The binder covered a mixed surface of the target, a PPPDE domain-containing protein from Aspergillaceae: several strands, the loops beside them and a short stretch of helix. The binder was a nanobody, numbered here sequentially along the chain, as is the target. All structures and binding effects were computed rather than measured, so they may be mistaken.

Target: MSIKVSILVFKGDPLDYTKYRHTALFFEFPNGSTCTMHVEGAAGFFEFKTIDNYNPERSRSLTNKLIVAVLQDHISEEAIRGVVSRTPVKNTRQDMDWNCQNWVGDALARMVNSGHLNAAQKASAIDRMTDACLDAVDE

Starting nanobody: EVQLVESGGGLVQAGESLRLSCAASGSSLSKYPMGWYRQPPGKQREGVAAIWSIGNNEYAESVKGRFAISKANAKNTVYLQMNSLRPEDTAVYYCKVMSNLEDYWGQGTQVTVSS

Predicted complex (target, then binder):
């Protein structure tokens, strides 16, 4: 039973700037359930959140669903939640440029270090996420 | 759950100023980026201003230099100061919590600018 990992990219609303396009990790489990994991908030005030069974196809701002990988069969939902949920949330005064896109990159790096992904899968996903965010129209 | 209430709209003459308020209840606005939209008569809703953190504000080109967004965290309120108003600024104005997976909108406040 294999977990599928994707990056969700959302255009900004009311203003659509590259830096402020929102991103989230989207996990599809073999039993048909899903989990969306992201940081939400503003600079210095981000919080990690999960949403079970979020339907991204109902979003008016979703612009991309970027497949990262289909994970190896032995990797469990519990292992994924444990690795991703512990990804640091950076809210210091020095972190004012850090955002949800950086959190996704950091979470993917942790998944590589845990053996869930390889470095090439992470690099490809980040490149595609970056390109999707560069499509912002108000910058 | 956040509830938003806009106020401060009205009828004004071109060149005058208005200040819109967006008061929140149910959660603190200090955690969230906030924005203002407007919907002109017969047109699609458009973005006007966003505040990502105190001191980090963005504006639609059509209002840049005339409008100012601010946030008073102690009052749990976001403001839109609108100066040098023009007839084309006529619209229903909405504030929004920029929660990227869920939309929290206010009810809107009408601004009408006559020539």
């Amino acid at each position: 039973m294999s977990i599928k990992v994707s990056i969700l990219v959302f255009k900004g609303d009311p203003l659509d700037y590259t830096k402020y396009r929102h991103t989230a990790l989207f996990f599809e489990f073999p039993n048909g359930s899903t989990c969306t994991m992201h940081v939400e908030g503003a600079a210095g005030f981000f919080e990690f959140k999960t949403i079970d069974n979020y339907n991204p196809e109902r979003s008016r701002s979703l612009t991309n669903k970027l497949i990262v990988a289909v994970l190896q069969d032995h990797i469990s939902e519990e292992a994924i939640r444990g690795v991703v949920s512990r990804t640091p949330v950076k809210n210091t005064r020095q972190d004012m440029d850090w955002n949800c896109q950086n959190w996704v990159g950091d979470a993917l790096a942790r998944m590589v270090n845990s053996g869930h992904l390889n470095a090439a899968q992470k690099a490809s996903a980040i490149d595609r996420m970056t390109d999707a965010c560069l499509d912002a129209v108000d910058e | 759950e956040v509830q938003l209430v806009e106020s401060g709209g009205g009828l004004v003459q071109a060149g005058e100023s208005l200040r819109l308020s967006c008061a929140a209840s149910g959660s603190s606005l200090s955690k969230y980026p906030m924005g203002w939209y407007r919907q002109p008569p017969g047109k699609q809703r458009e973005g006007v201003a966003a505040i990502w953190s105190i001191g980090n504000n963005e504006y639609a080109e059509s209002v840049k230099g005339r409008f100012a967004i601010s946030k008073a965290n102690a009052k749990n309120t976001v403001y839109l100061q609108m100066n040098s108003l023009r007839p084309e600024d006529t619209a229903v104005y909405y504030c929004k919590v920029m929660s990227n997976l869920e939309d929290y909108w206010g009810q809107g406040t009408q601004v009408t600018v006559s020539s």

Each trial edited the template, meaning the best design so far, which was initially the starting nanobody.

## Trial 1: P33T+S99V

The predicted affinity for P33T+S99V, in CDR1 and CDR3 respectively, was essentially unaltered. Neither the template nor this variant could be placed reliably on the target, so there were no contacts to compare. The template stayed.

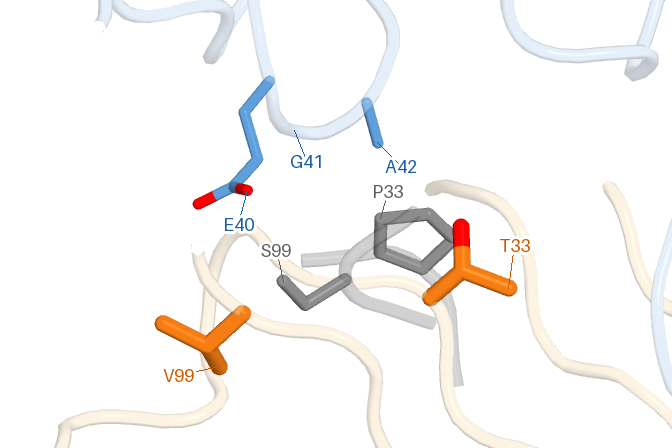
P33T+S99V beside target Glu40, Gly41 and Ala42, with old side chains gray, new ones orange and target residues blue. Each close-up shows one of several predicted models, with close polar atoms joined by dashes; only those that persist from model to model count as bonds in the text.

## Trial 2: G35S+A50P

The G35S+A50P form, edited in CDR1 and CDR2, was predicted to perform worse than the template and was dropped. Its placement was also uncertain, so contacts offered no explanation. Proline can disrupt a strand, but neither edit was tested alone.

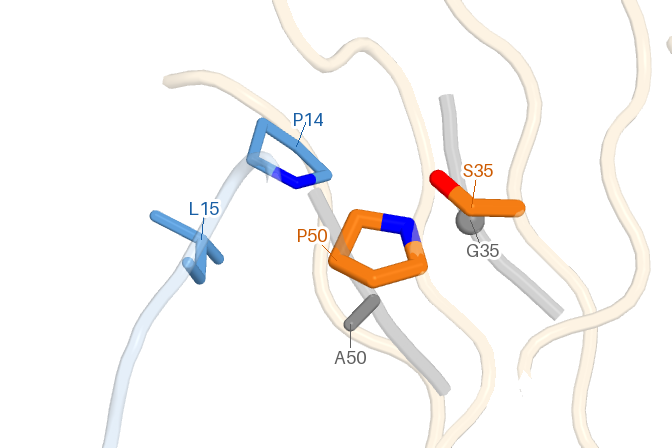
G35S+A50P near target Pro14 and Leu15.

## Trial 3: S30E+N56D

Carrying S30E+N56D, the binder improved in predicted binding and became the template. It now had a defined position, with Glu30 in CDR1 lying against target Phe45, and Asp56 in CDR2 touching target Tyr20 and hydrogen bonding to it. Glutamate reaches farther than serine, and a carboxylate is a good acceptor for a tyrosine hydroxyl, so either edit or both could have helped.

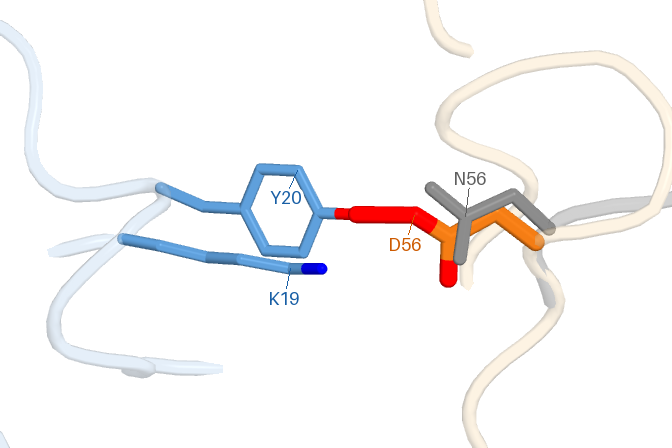
N56D beside target Lys19 and Tyr20.

## Trial 4: D56G

Predicted affinity for D56G was severely compromised. Glycine removed the side chain that had bonded to Tyr20 on the target's helix, and the binder no longer docked convincingly. That suggested an anchoring role for Asp56, which was kept, although extra flexibility in CDR2 could also have hurt.

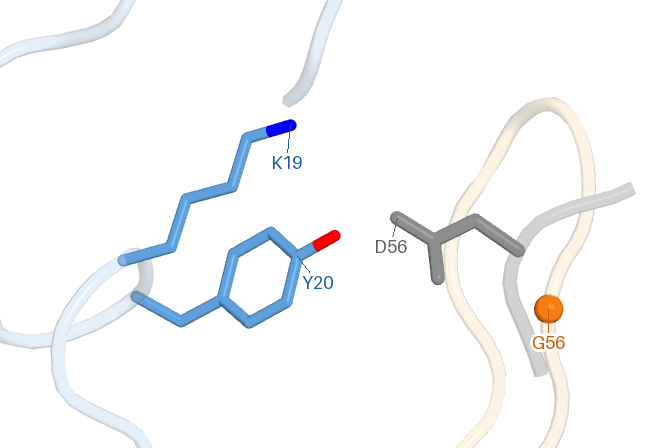
D56G beside target Lys19 and Tyr20.

## Trial 5: Y32M

In the predictions, the Y32M form performed far worse than the template. Binder Tyr32 in CDR1 had rested against target Glu40, whereas the methionine variant had no dependable placement. A flexible chain probably could not replace the flat ring, either against the target or in supporting the loop. Tyr32 stayed.

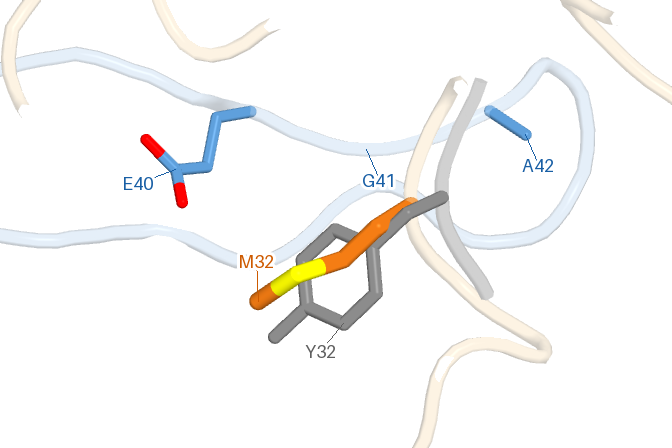
Y32M near target Glu40, Gly41 and Ala42.

## Trial 6: E102Q

With E102Q, the binder was about unchanged in modelled binding. Glu102 in CDR3 had only grazed target Ile51, and glutamine made no lasting contact. The charge at this peripheral position appeared to matter little, and the template was retained.

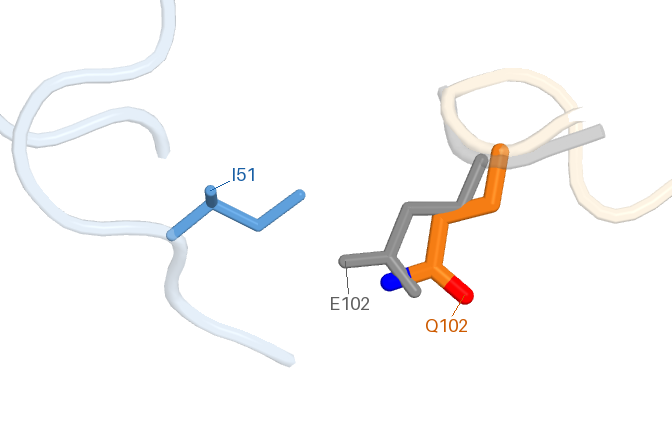
E102Q near target Ile51.

## Trial 7: W52Y

Computed affinity for W52Y improved, and the edit joined the template. Both tryptophan and tyrosine at this CDR2 position sat against target Tyr20, so the contacts did not explain the gain. The smaller ring, with its polar hydroxyl, may have fitted better between the target's helix and the adjoining loop.

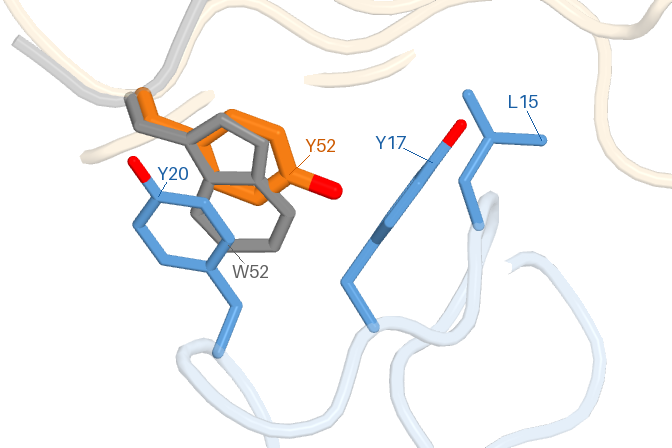
W52Y among target Leu15, Tyr17 and Tyr20.

## Trial 8: S99L

The S99L form was predicted to perform on a par with the template. Serine and leucine alike only brushed target Glu40 from CDR3. The added hydrophobic bulk apparently found nothing useful to cover, and the edit was not carried forward.

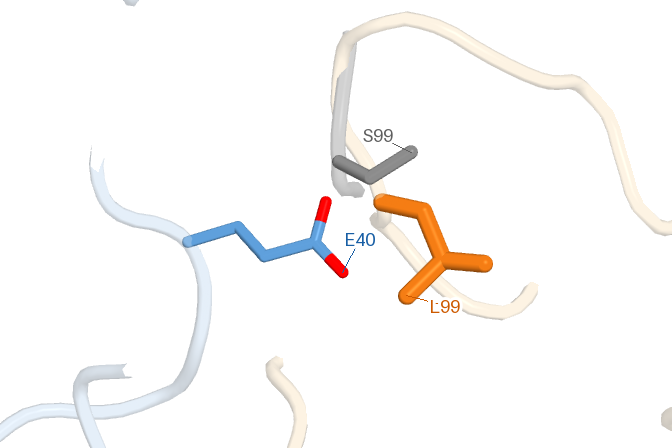
S99L near target Glu40.

## Trial 9: Y52K+S53G

Carrying Y52K+S53G, the binder was greatly impaired in predicted binding. Its Tyr52 had leaned on target Tyr20 and its Ser53 had lightly touched target Ala43, but the variant found no clear position and was discarded. Trading a ring for a positive charge, loosening CDR2 with glycine, or both could have been responsible.

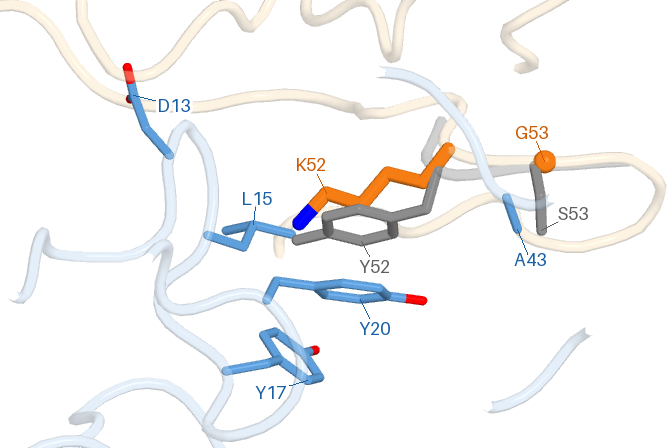
Y52K+S53G with target Asp13, Leu15, Tyr17, Tyr20 and Ala43.

## Trial 10: K31I

Expected affinity for K31I fell sharply. Like lysine, isoleucine at this CDR1 position contacted target Phe45 and made a backbone-to-backbone hydrogen bond with target Ala42. What disappeared was the salt bridge to target Glu47. That pointed to the charge pair as the important loss, and Lys31 was kept.

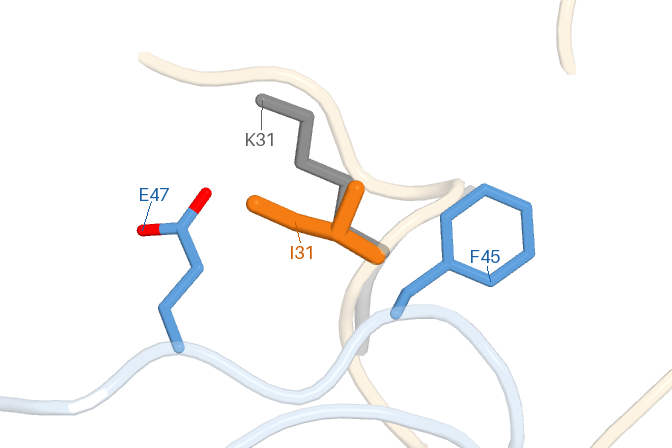
K31I beside target Phe45 and Glu47.

## Trial 11: Y52L

The Y52L form was modelled as binding far worse than the template. With the ring that had met target Tyr20 gone, the binder's placement became unreliable, so tyrosine stayed. Since tryptophan and tyrosine had both supported docking, this position seemed to need an aromatic face, with hydrophobicity alone falling short.

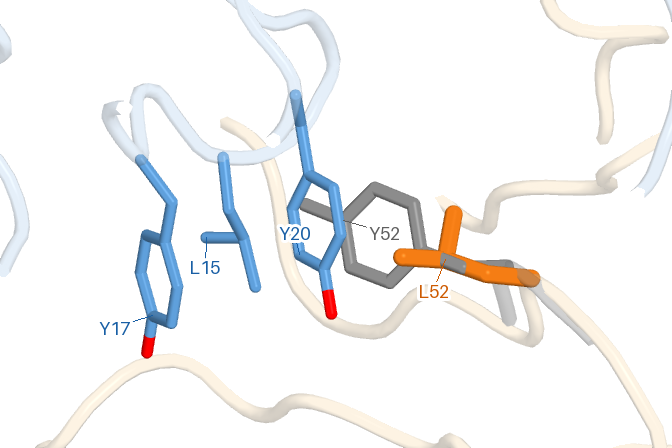
Y52L among target Leu15, Tyr17 and Tyr20.

## Trial 12: Y32G

With Y32G, the binder was heavily impaired in computed binding. Glycine removed the side chain that had lain against target Glu40, and no trustworthy complex remained. Together with the methionine result, this suggested that CDR1 depended on the shape of Tyr32, which again stayed.

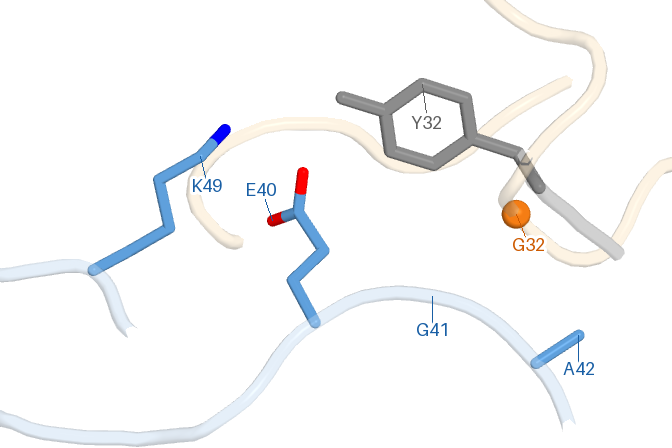
Y32G near target Glu40, Gly41, Ala42 and Lys49.

## Trial 13: E30D

Predicted affinity for E30D was compromised. Aspartate kept the charge but, being one methylene shorter, only skimmed target Phe45, where glutamate had packed. Binder Tyr52 gained a hydrogen bond to the backbone of target Leu15, which apparently did not compensate. Reach seemed to matter here, and Glu30 remained.

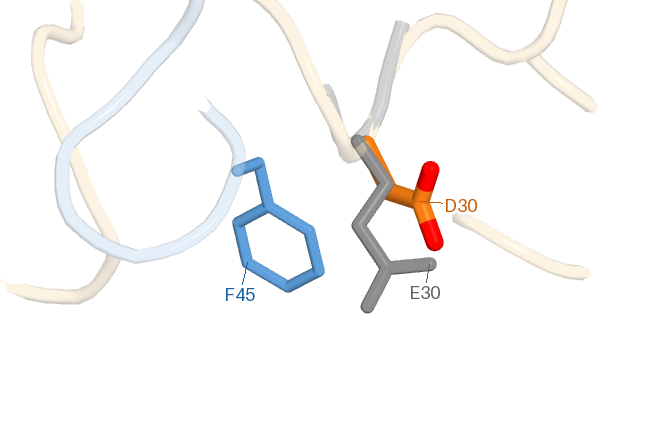
E30D beside target Phe45.

## Trial 14: M98R

The M98R form was predicted to perform better than the template and replaced it. Met98 in CDR3 had rested on target Pro14, while arginine lay against target Asp13 and hydrogen bonded to target Ser61. A long, positive hydrogen-bond donor plausibly suited these acidic and polar loop residues.

Nearby, binder Asn100 lost contact with target His22, but gained a hydrogen bond to target His38, another from its backbone to target Glu40, and packing against target Lys49. Some of the benefit may therefore have come from CDR3 settling differently.

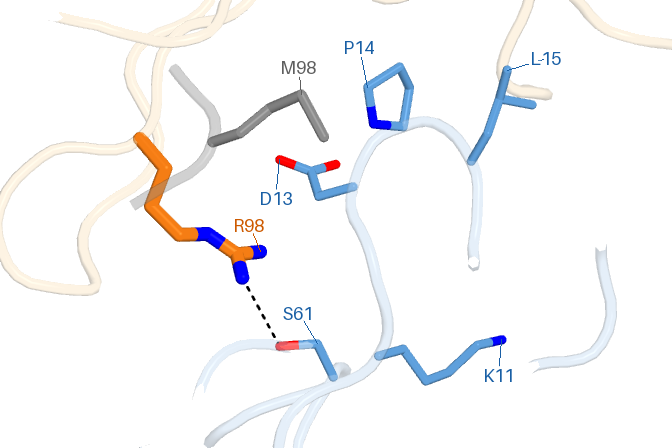
M98R with target Lys11, Asp13, Pro14, Leu15 and Ser61.

## Trial 15: K96Y+L101Y

Carrying K96Y+L101Y, both in CDR3, the binder was strongly impaired in predicted binding, and the template stood. Binder Lys96 had formed a salt bridge with target Asp13. Tyrosine merely lay against that aspartate, though it hydrogen bonded to target Arg60. Binder Leu101 had nestled among target Phe10, His38, Ile51 and Tyr54, and tyrosine there exchanged Phe10 for Thr36 and added a hydrogen bond to His38.

Elsewhere, binder Arg98 came close to the similarly charged target Arg60. Binder Asn100 lost its contact with target Ile51 and its hydrogen bonds to target His38 and the Thr50 backbone. It gained one to target Lys49, and binder Tyr32 regained contact with target Glu40. The lost salt bridge, charge repulsion and a disturbed loop were all plausible causes, and neither edit could be singled out.

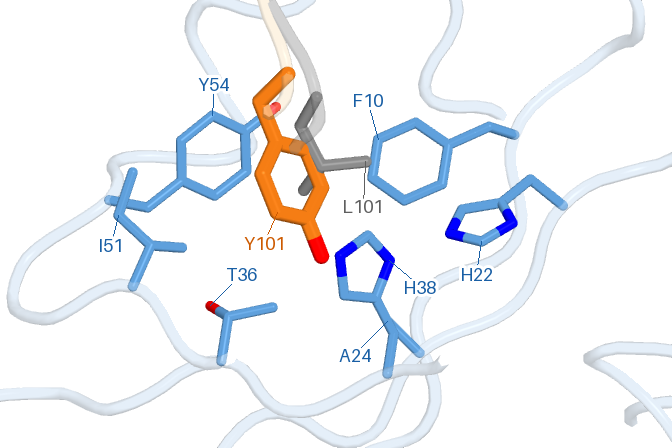
L101Y among target Phe10, Thr36, His38, Ile51 and Tyr54.

## The resulting design

The best design carried S30E+W52Y+N56D+M98R. It was predicted to bind far better than the starting nanobody, with a confidently modelled interface.

Final nanobody: EVQLVESGGGLVQAGESLRLSCAASGSSLEKYPMGWYRQPPGKQREGVAAIYSIGDNEYAESVKGRFAISKANAKNTVYLQMNSLRPEDTAVYYCKVRSNLEDYWGQGTQVTVSS

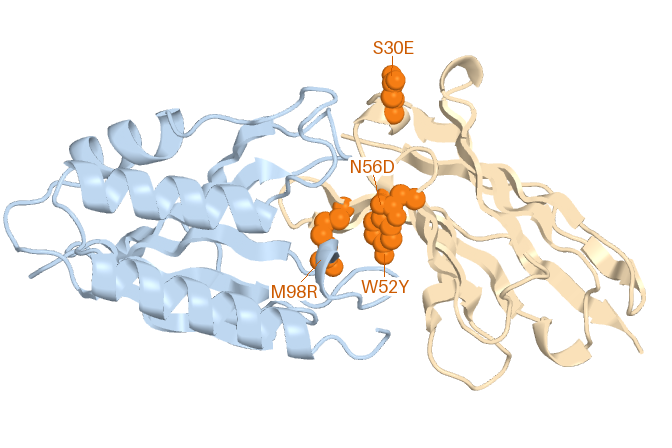
The whole final complex, with the target pale blue, the binder pale orange and the side chains changed from the start as orange spheres.

## What this target wanted

In CDR1, the predictions favored a side chain as long as glutamate at position 30 to reach target Phe45, and a positive Lys31 to pair with target Glu47. They also favored Tyr32, possibly for loop support, since its contact with target Glu40 was absent from the final interface.

In CDR2, they favored an aromatic residue at 52, preferably tyrosine, against target Tyr20, and Asp56 as a hydrogen-bond acceptor for the same residue. In the final model, Tyr52 also bonded to the backbone of target Leu15, and Asp56 formed a salt bridge with target Lys19.

In CDR3, the favored arrangement placed positive Lys96 and Arg98 by target Asp13, polar Asn100 along the target's strands, and Leu101 in the largely hydrophobic patch around target Phe10 and Ile51. Of these, only position 98 was tested alone. Binder positions 99 and 102 tolerated the single edits tried, without gain.

The predictions argued against removing the binder's rings at 32 and 52, stripping its charged side chains at 31 and 56, shortening Glu30, or introducing the pairs G35S+A50P and K96Y+L101Y.